Editing a nanobody against a Frog virus 3 protein

The target is the putative deoxyuridine 5'-triphosphate nucleotidohydrolase of Frog virus 3: MHGNSLQYVKLSEHASGLIRGSAGAAGYDLAAAHPVVVPSFGRALVKTDLAVKMPPGLYGRVAPRSGLALKKFIDVGAGVVDPDYRGNLGVILFNFGCDPFRVKRGDRIAQLVLERYESPPILEVDSLDSTDRGDAGYGSTGVGNWHSALWEGFSSGDLKESFV

The starting binder is a nanobody: DVQLVESGGGSVQAGGSLRLSCAASGRTSNIRYMAWFRQAPGKEREFVVAISVIAGIKSYADSVKGRFTISVDNAKDTVYLQMNSLKPEDTAVYYCAAVRRYGGGDGPKIYWGLGTQVTVSS

Predicted starting complex, target first:
Amino acid sequence: MHGNSLQYVKLSEHASGLIRGSAGAAGYDLAAAHPVVVPSFGRALVKTDLAVKMPPGLYGRVAPRSGLALKKFIDVGAGVVDPDYRGNLGVILFNFGCDPFRVKRGDRIAQLVLERYESPPILEVDSLDSTDRGDAGYGSTGVGNWHSALWEGFSSGDLKESFV
Amino acid sequence: DVQLVESGGGSVQAGGSLRLSCAASGRTSNIRYMAWFRQAPGKEREFVVAISVIAGIKSYADSVKGRFTISVDNAKDTVYLQMNSLKPEDTAVYYCAAVRRYGGGDGPKIYWGLGTQVTVSS
Repeated sequence: MHGNSLQYVKLSEHASGLIRGSAGAAGYDLAAAHPVVVPSFGRALVKTDLAVKMPPGLYGRVAPRSGLALKKFIDVGAGVVDPDYRGNLGVILFNFGCDPFRVKRGDRIAQLVLERYESPPILEVDSLDSTDRGDAGYGSTGVGNWHSALWEGFSSGDLKESFV
Repeated sequence: DVQLVESGGGSVQAGGSLRLSCAASGRTSNIRYMAWFRQAPGKEREFVVAISVIAGIKSYADSVKGRFTISVDNAKDTVYLQMNSLKPEDTAVYYCAAVRRYGGGDGPKIYWGLGTQVTVSS
């Protein structure tokens, strides 16, 4: 039954092992192996010094930790970690606050989320079948929609409407 | 593909107030942050303030804390900068910025307005 384990190796003495935050947590904490400064309105690569192996049928997604996004203006460059990637797992941090964000060794700066995926065969066709949705799925009302799910939830304190 | 239009700039005496507006249009879904920057003649563009669109949490440069306030109007997709107790050192072109997170793997993108002039006389 070990075939469904998330396996990892430390690539240096500075790496921190993967830890789930709780039994119900969806992701595994990723920690910085080296100190890094992320300048205001800048970016930096944060290496974990981990290599990982996904269980069959899963890929990895590097996701933000909510506390950093909400309180520190730190965003994460989304990255698909393919199941066959064995390189040093890195996290790109973006800083949209005024002050430099200083990362220390061992700081938990992102999480790794494992997600199921499919890889069906690709087929080019001359045309697609019609749907009720057609090409109108973008919801082009003419009014700005910058306050869709995320903005509406915050501004109203209400999370009922995800998209416009 | 976000368009930003600033307005509300002008001339004012030291100690006065101005309110800048920045209206966003186009593909405004997934805007995560809105910000104001400024650029005085012969100087680098500098951070003034940012707001997390989701959380409403604000980050101010020290030089403007207590004098400037950022706010948002969800119904109009507009962000404001209330500037009080203005000083001659606040004279600059003020730029609105929007940070939109694109899906996939590219990370956030920054969109800039064309700017609005603020002049503070002694």

Every structure and binding outcome here comes from computation, not experiment. Numbering is sequential along each chain, not by an antibody scheme, and edits always name binder residues.

The starting design sits on an aromatic patch. Binder A35, F37, F47, V99 and I110 surround target F41, while binder Y33, I57 and S59 lie against target F73. Binder Y33, V99, P108 and I110 cover target F96. In CDR3, R101 forms a salt bridge with target D75 and a hydrogen bond to the target's V76 backbone. Each design is compared with the parent sequence, the best so far.

Does R101I+G107E reduce the binder's hold on the target?

Prediction: No, the hold is about the same. I101 still touches target D75 but cannot keep arginine's salt bridge or hydrogen bond. As the pose shifts, binder R32 pairs with D75 instead, and E107 pairs with target R43. These new bridges may offset the loss. The parent sequence stays.

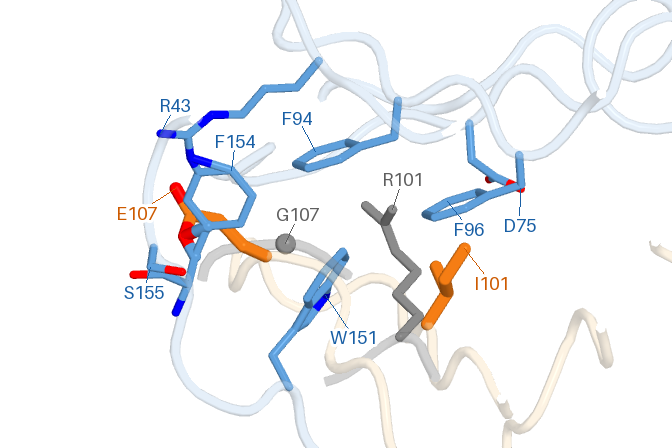
R101I+G107E near target R43, D75 and F94, with old side chains gray, new ones orange and target residues blue. Throughout, dashed lines are the polar contacts of just the one model drawn; some don't hold up in repeat predictions, and the text doesn't count them.

Is it true that T28A+P108I binds more poorly than the parent sequence?

Prediction: No, binding is comparable. In CDR1, A28 gives up a faint contact with target W146. In CDR3, I108 keeps proline's contacts with target F94 and F96 and also reaches D75, without evident benefit. Neither edit is kept.

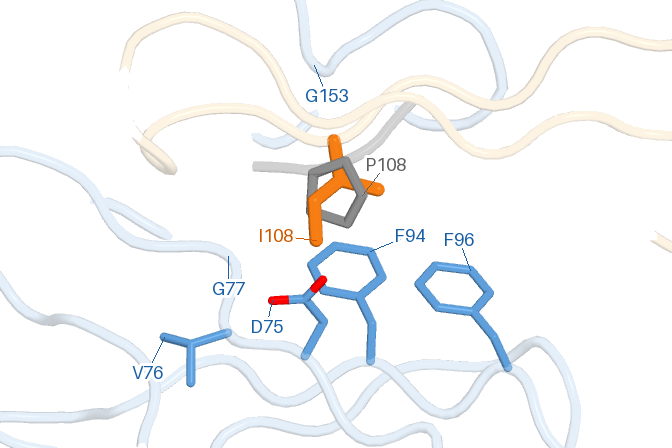
P108I near target D75, F94 and F96, with the old binder laid onto the new pose.

Will Y102D+G107I let the binder engage the target more strongly?

Prediction: Yes, more strongly. CDR3 position 102 makes no steady contact before or after. G107 only grazed target G77, whereas I107 rests against G77, A78 and F94. Added nonpolar packing is a plausible cause, though the edits come together and the pose moves. This design becomes the parent sequence.

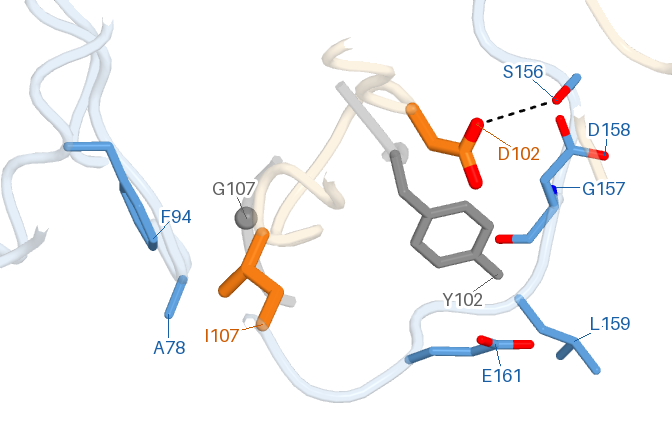
Y102D+G107I with target A78, F94 and L159.

Does R27L+S29M+R101K+G103H weaken the hold?

Prediction: No, it is essentially unaffected. K101 retains the positive charge and reproduces arginine's bonds to target D75 and V76. L27 and H103 make no steady contact, and M29 only brushes target Y138 and W146. The parent sequence stands.

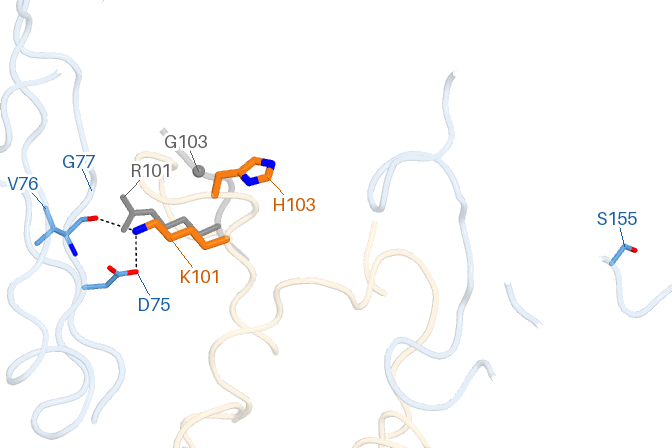
R101K+G103H beside target D75, V76 and G77.

Would you agree that S52N+D102G binds more poorly than the parent sequence?

Prediction: No, the two are comparable. In CDR2, N52 stays against target F73 and adds a hydrogen bond to the target's A69 backbone, which may merely replace a bond to water. Position 102 still has no steady partner. Both edits are dropped.

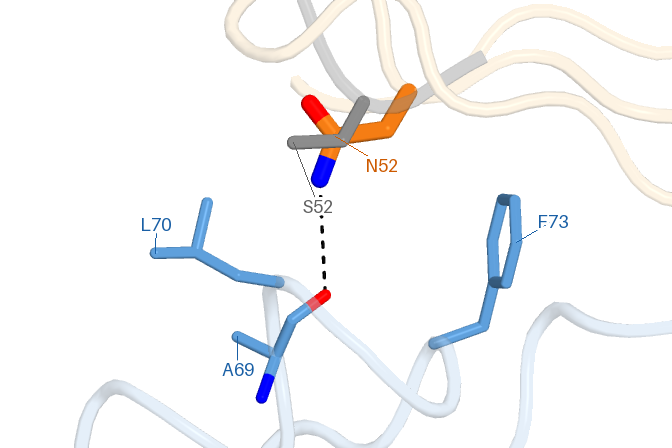
S52N beside target A69, L70 and F73.

Will I57A+R101K+G104R+P108I strengthen engagement?

Prediction: Yes, it is stronger. The smaller A57 still meets target F73, and K101 keeps its bonds while lying against target D75. R104 hydrogen-bonds to target Y59, where glycine had no steady contact. I108 adds target G77 to F94 and F96. In the shifted pose, binder Y33 bonds to target D75, binder F37 meets target K160 and binder A55 meets target L70, although binder I107 leaves F94. R101K and P108I appeared earlier without a gain, so no single edit can be credited. All four enter the parent sequence.

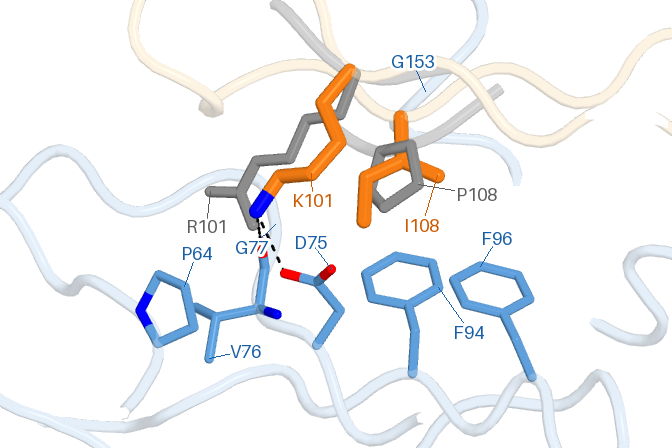
R101K+P108I near target D75, G77, F94 and F96, with the old binder laid onto the new pose.

Does R27Y+K101I+R104K+D106E loosen the hold?

Prediction: Yes, greatly. I101 loses the bonds to target D75 and V76, while binder V99 leaves target F41 and binder I110 leaves target F96. K104 still bonds to target Y59, E106 trades target A78 for G79, and Y27 has no steady contact. Binder R32 again pairs with D75, as when R101I was tolerated, so the lost aromatic packing may matter alongside the lost charge. The parent sequence stays.

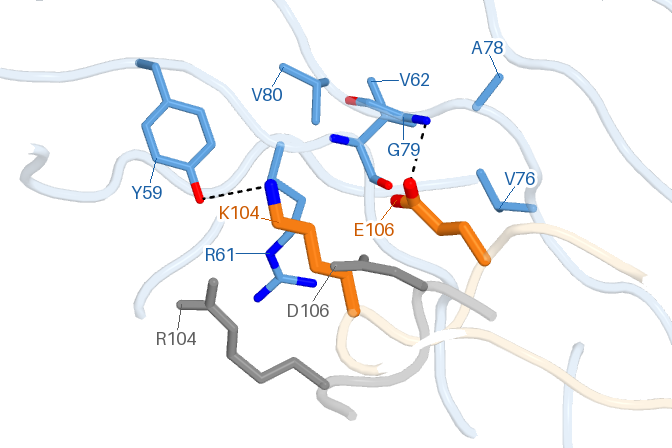
R104K+D106E with target Y59, R61, A78 and G79.

Is it true that A57Q+K58I+D106N+I108V is a poorer binder than the parent sequence?

Prediction: Yes, it is poorer. Q57 adds contact with target K72, and position 58 still just skims target F73. However, N106 loses the backbone hydrogen bond to target A78, and the shorter V108 no longer reaches target G77. CDR3 probably sits less snugly, and contacts with target A69, L70 and S162 also disappear. Nothing is kept.

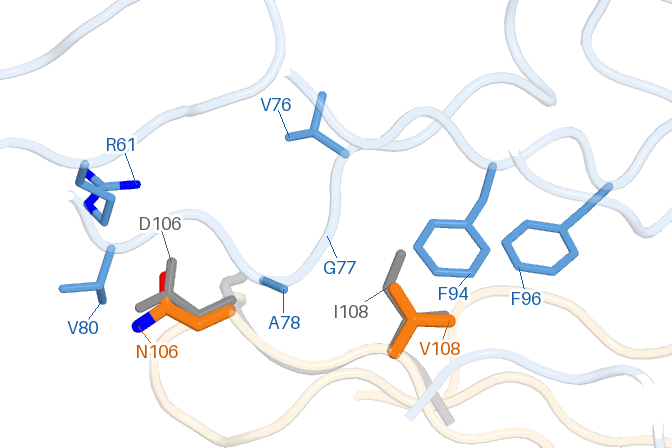
D106N+I108V with target G77, A78, F94 and F96.

Will S29D+K58T+R104I+I110T make the binder engage more strongly?

Prediction: No, about as strongly. T110 largely abandons isoleucine's packing against target F41, F96 and L159. I104 loses target Y59 but bonds through its backbone to target R61, while D29 and T58 barely participate. New salt bridges, from binder D106 to target R61 and binder R32 to target D75, may compensate. The parent sequence stands.

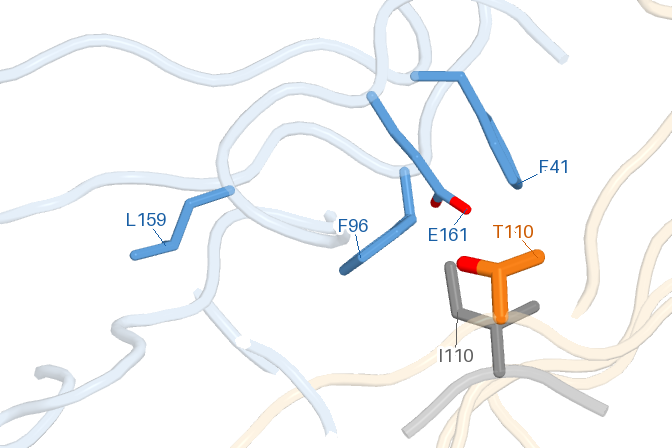
I110T near target F41, F96 and L159.

Does A35F+I51V+V99F+K101N reduce the hold?

Prediction: Yes, sharply. A35 and V99 both touched target F41; the phenylalanines meet target F96 but neither meets F41, suggesting that their bulk displaces the binder. Neutral N101 hydrogen-bonds to target D75 and V76 but cannot form a salt bridge, and binder Y33 loses its bond to D75. V51 remains marginal. The edits are discarded.

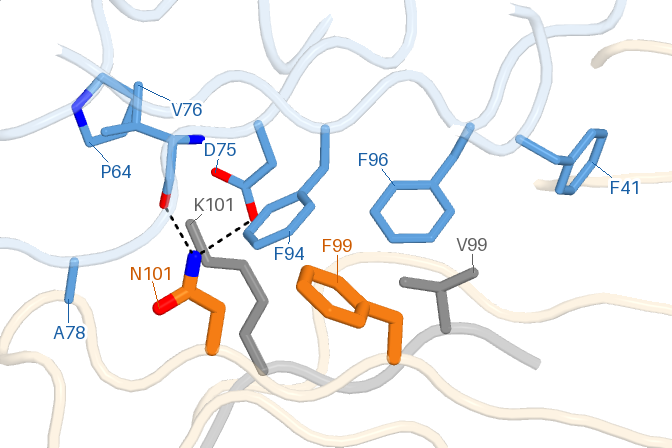
V99F+K101N among target F41, D75, V76 and F96.

Would you say Y33F+R104I binds more poorly than the parent sequence?

Prediction: Yes, more poorly. F33 keeps its ring against target F73 and F96, but without the hydroxyl it loses hydrogen bonds to target D75 and the A69 backbone. I104 loses target Y59. Because R104I was tolerated in another combination, the hydroxyl is the likelier cause, though it is not isolated. The parent sequence stays.

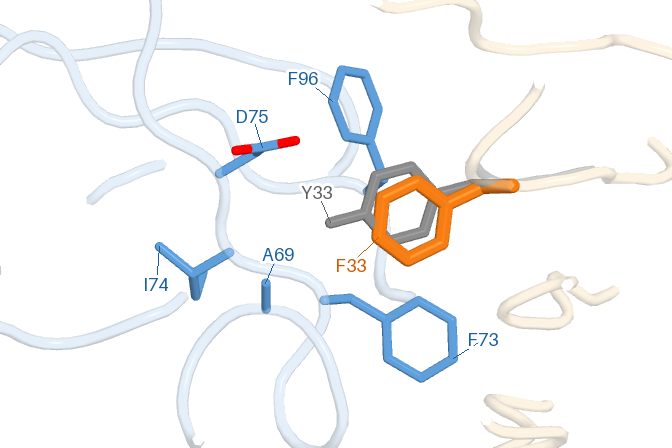
Y33F beside target A69, F73, D75 and F96.

Will K109E+I110T let the binder engage more strongly?

Prediction: No, less strongly. Position 109 reverses charge but has no steady contact either way. Smaller, polar T110 leaves target F41, F96 and L159, and framework F37 and W112 lose target K160. The compensating salt bridges seen earlier with I110T do not appear, which may explain the difference. Neither edit is kept.

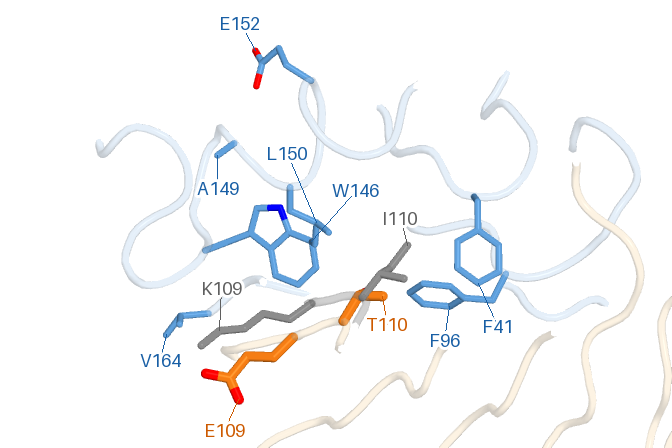
K109E+I110T with target F41, F96 and V164.

Does Y33S+K101I weaken the hold?

Prediction: Yes, severely, and no reliable pose emerges. New contacts cannot be read, but serine lacks the ring that covered target F73 and F96, and isoleucine lacks the charge that paired with target D75. Removing both anchors together probably explains the result. The parent sequence stands.

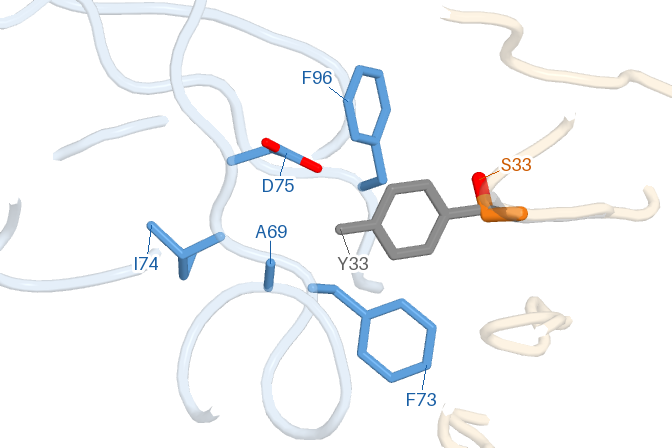
Y33S near target F73, D75 and F96, with the variant laid onto the earlier design's pose.

Is it true that A35F+I51R binds more poorly than the parent sequence?

Prediction: Yes, far more poorly. Position 51 still only grazes target F73. F35 touches both target F41 and F96, but binder V99, F47 and F37 lose target F41, G97 and K160, respectively. Both designs containing A35F fare badly, suggesting that a ring here crowds its neighbors off the target. The edits are dropped.

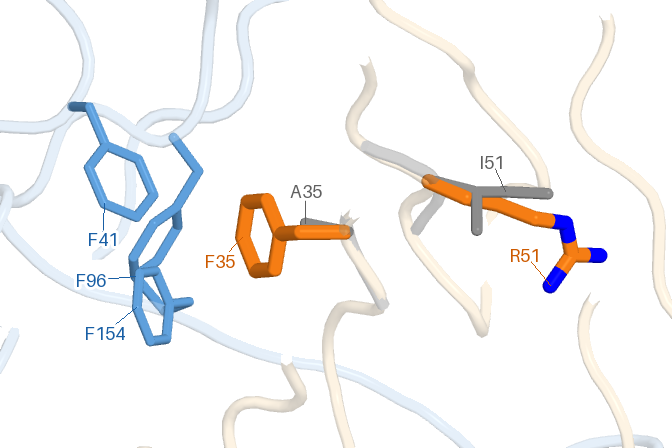
A35F+I51R with target F41 and F96, the old binder laid onto the new pose.

Will R27G+Y33W+S52L+K101R strengthen engagement?

Prediction: No, it is weaker. W33 keeps target F73, F96 and D75, but presses against target A69 instead of hydrogen-bonding to it. L52 trades F73 for target A69 and L70, while binder A55 loses L70 and binder I110 loses F96. R101 keeps lysine's bonds, and G27 has no steady contact. The larger residues at 33 and 52 may disturb the fit. The parent sequence stays.

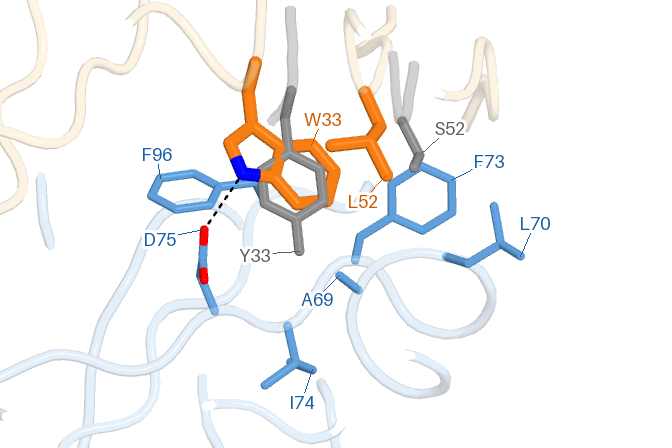
Y33W+S52L with target A69, L70, F73 and D75.

The best design overall carries I57A+R101K+Y102D+G104R+G107I+P108I. It is predicted to bind far better than the start, with a moderately confident interface: DVQLVESGGGSVQAGGSLRLSCAASGRTSNIRYMAWFRQAPGKEREFVVAISVIAGAKSYADSVKGRFTISVDNAKDTVYLQMNSLKPEDTAVYYCAAVRKDGRGDIIKIYWGLGTQVTVSS

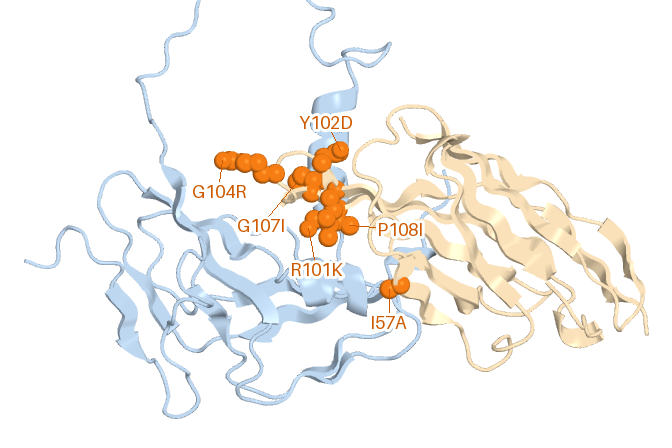
The final complex, with the target pale blue, the binder pale orange and side chains that differ from the start as orange spheres.

The predictions favor close nonpolar packing on target F41, F73, F94 and F96, with polar bonds to neighboring D75. On the binder, that means small A35, compact V99 and framework F37 and F47 around target F41, plus isoleucines at 108 and 110 over the aromatic patch. Tyrosine suits position 33, supplying both a ring and a hydroxyl. Lysine or arginine at 101 pairs with target D75, and D106 holds the backbone of target A78. I107 and R104 arrive with predicted gains, though their individual value is unresolved.

The predictions disfavor bulk at 35 and, less certainly, at 99, as well as replacing Y33. Removing the charge at 101 or the nonpolar side chain at 110 is tolerated only in designs where new salt bridges appear, and even those do not guarantee recovery. Most edits come in groups, so these preferences remain inferences.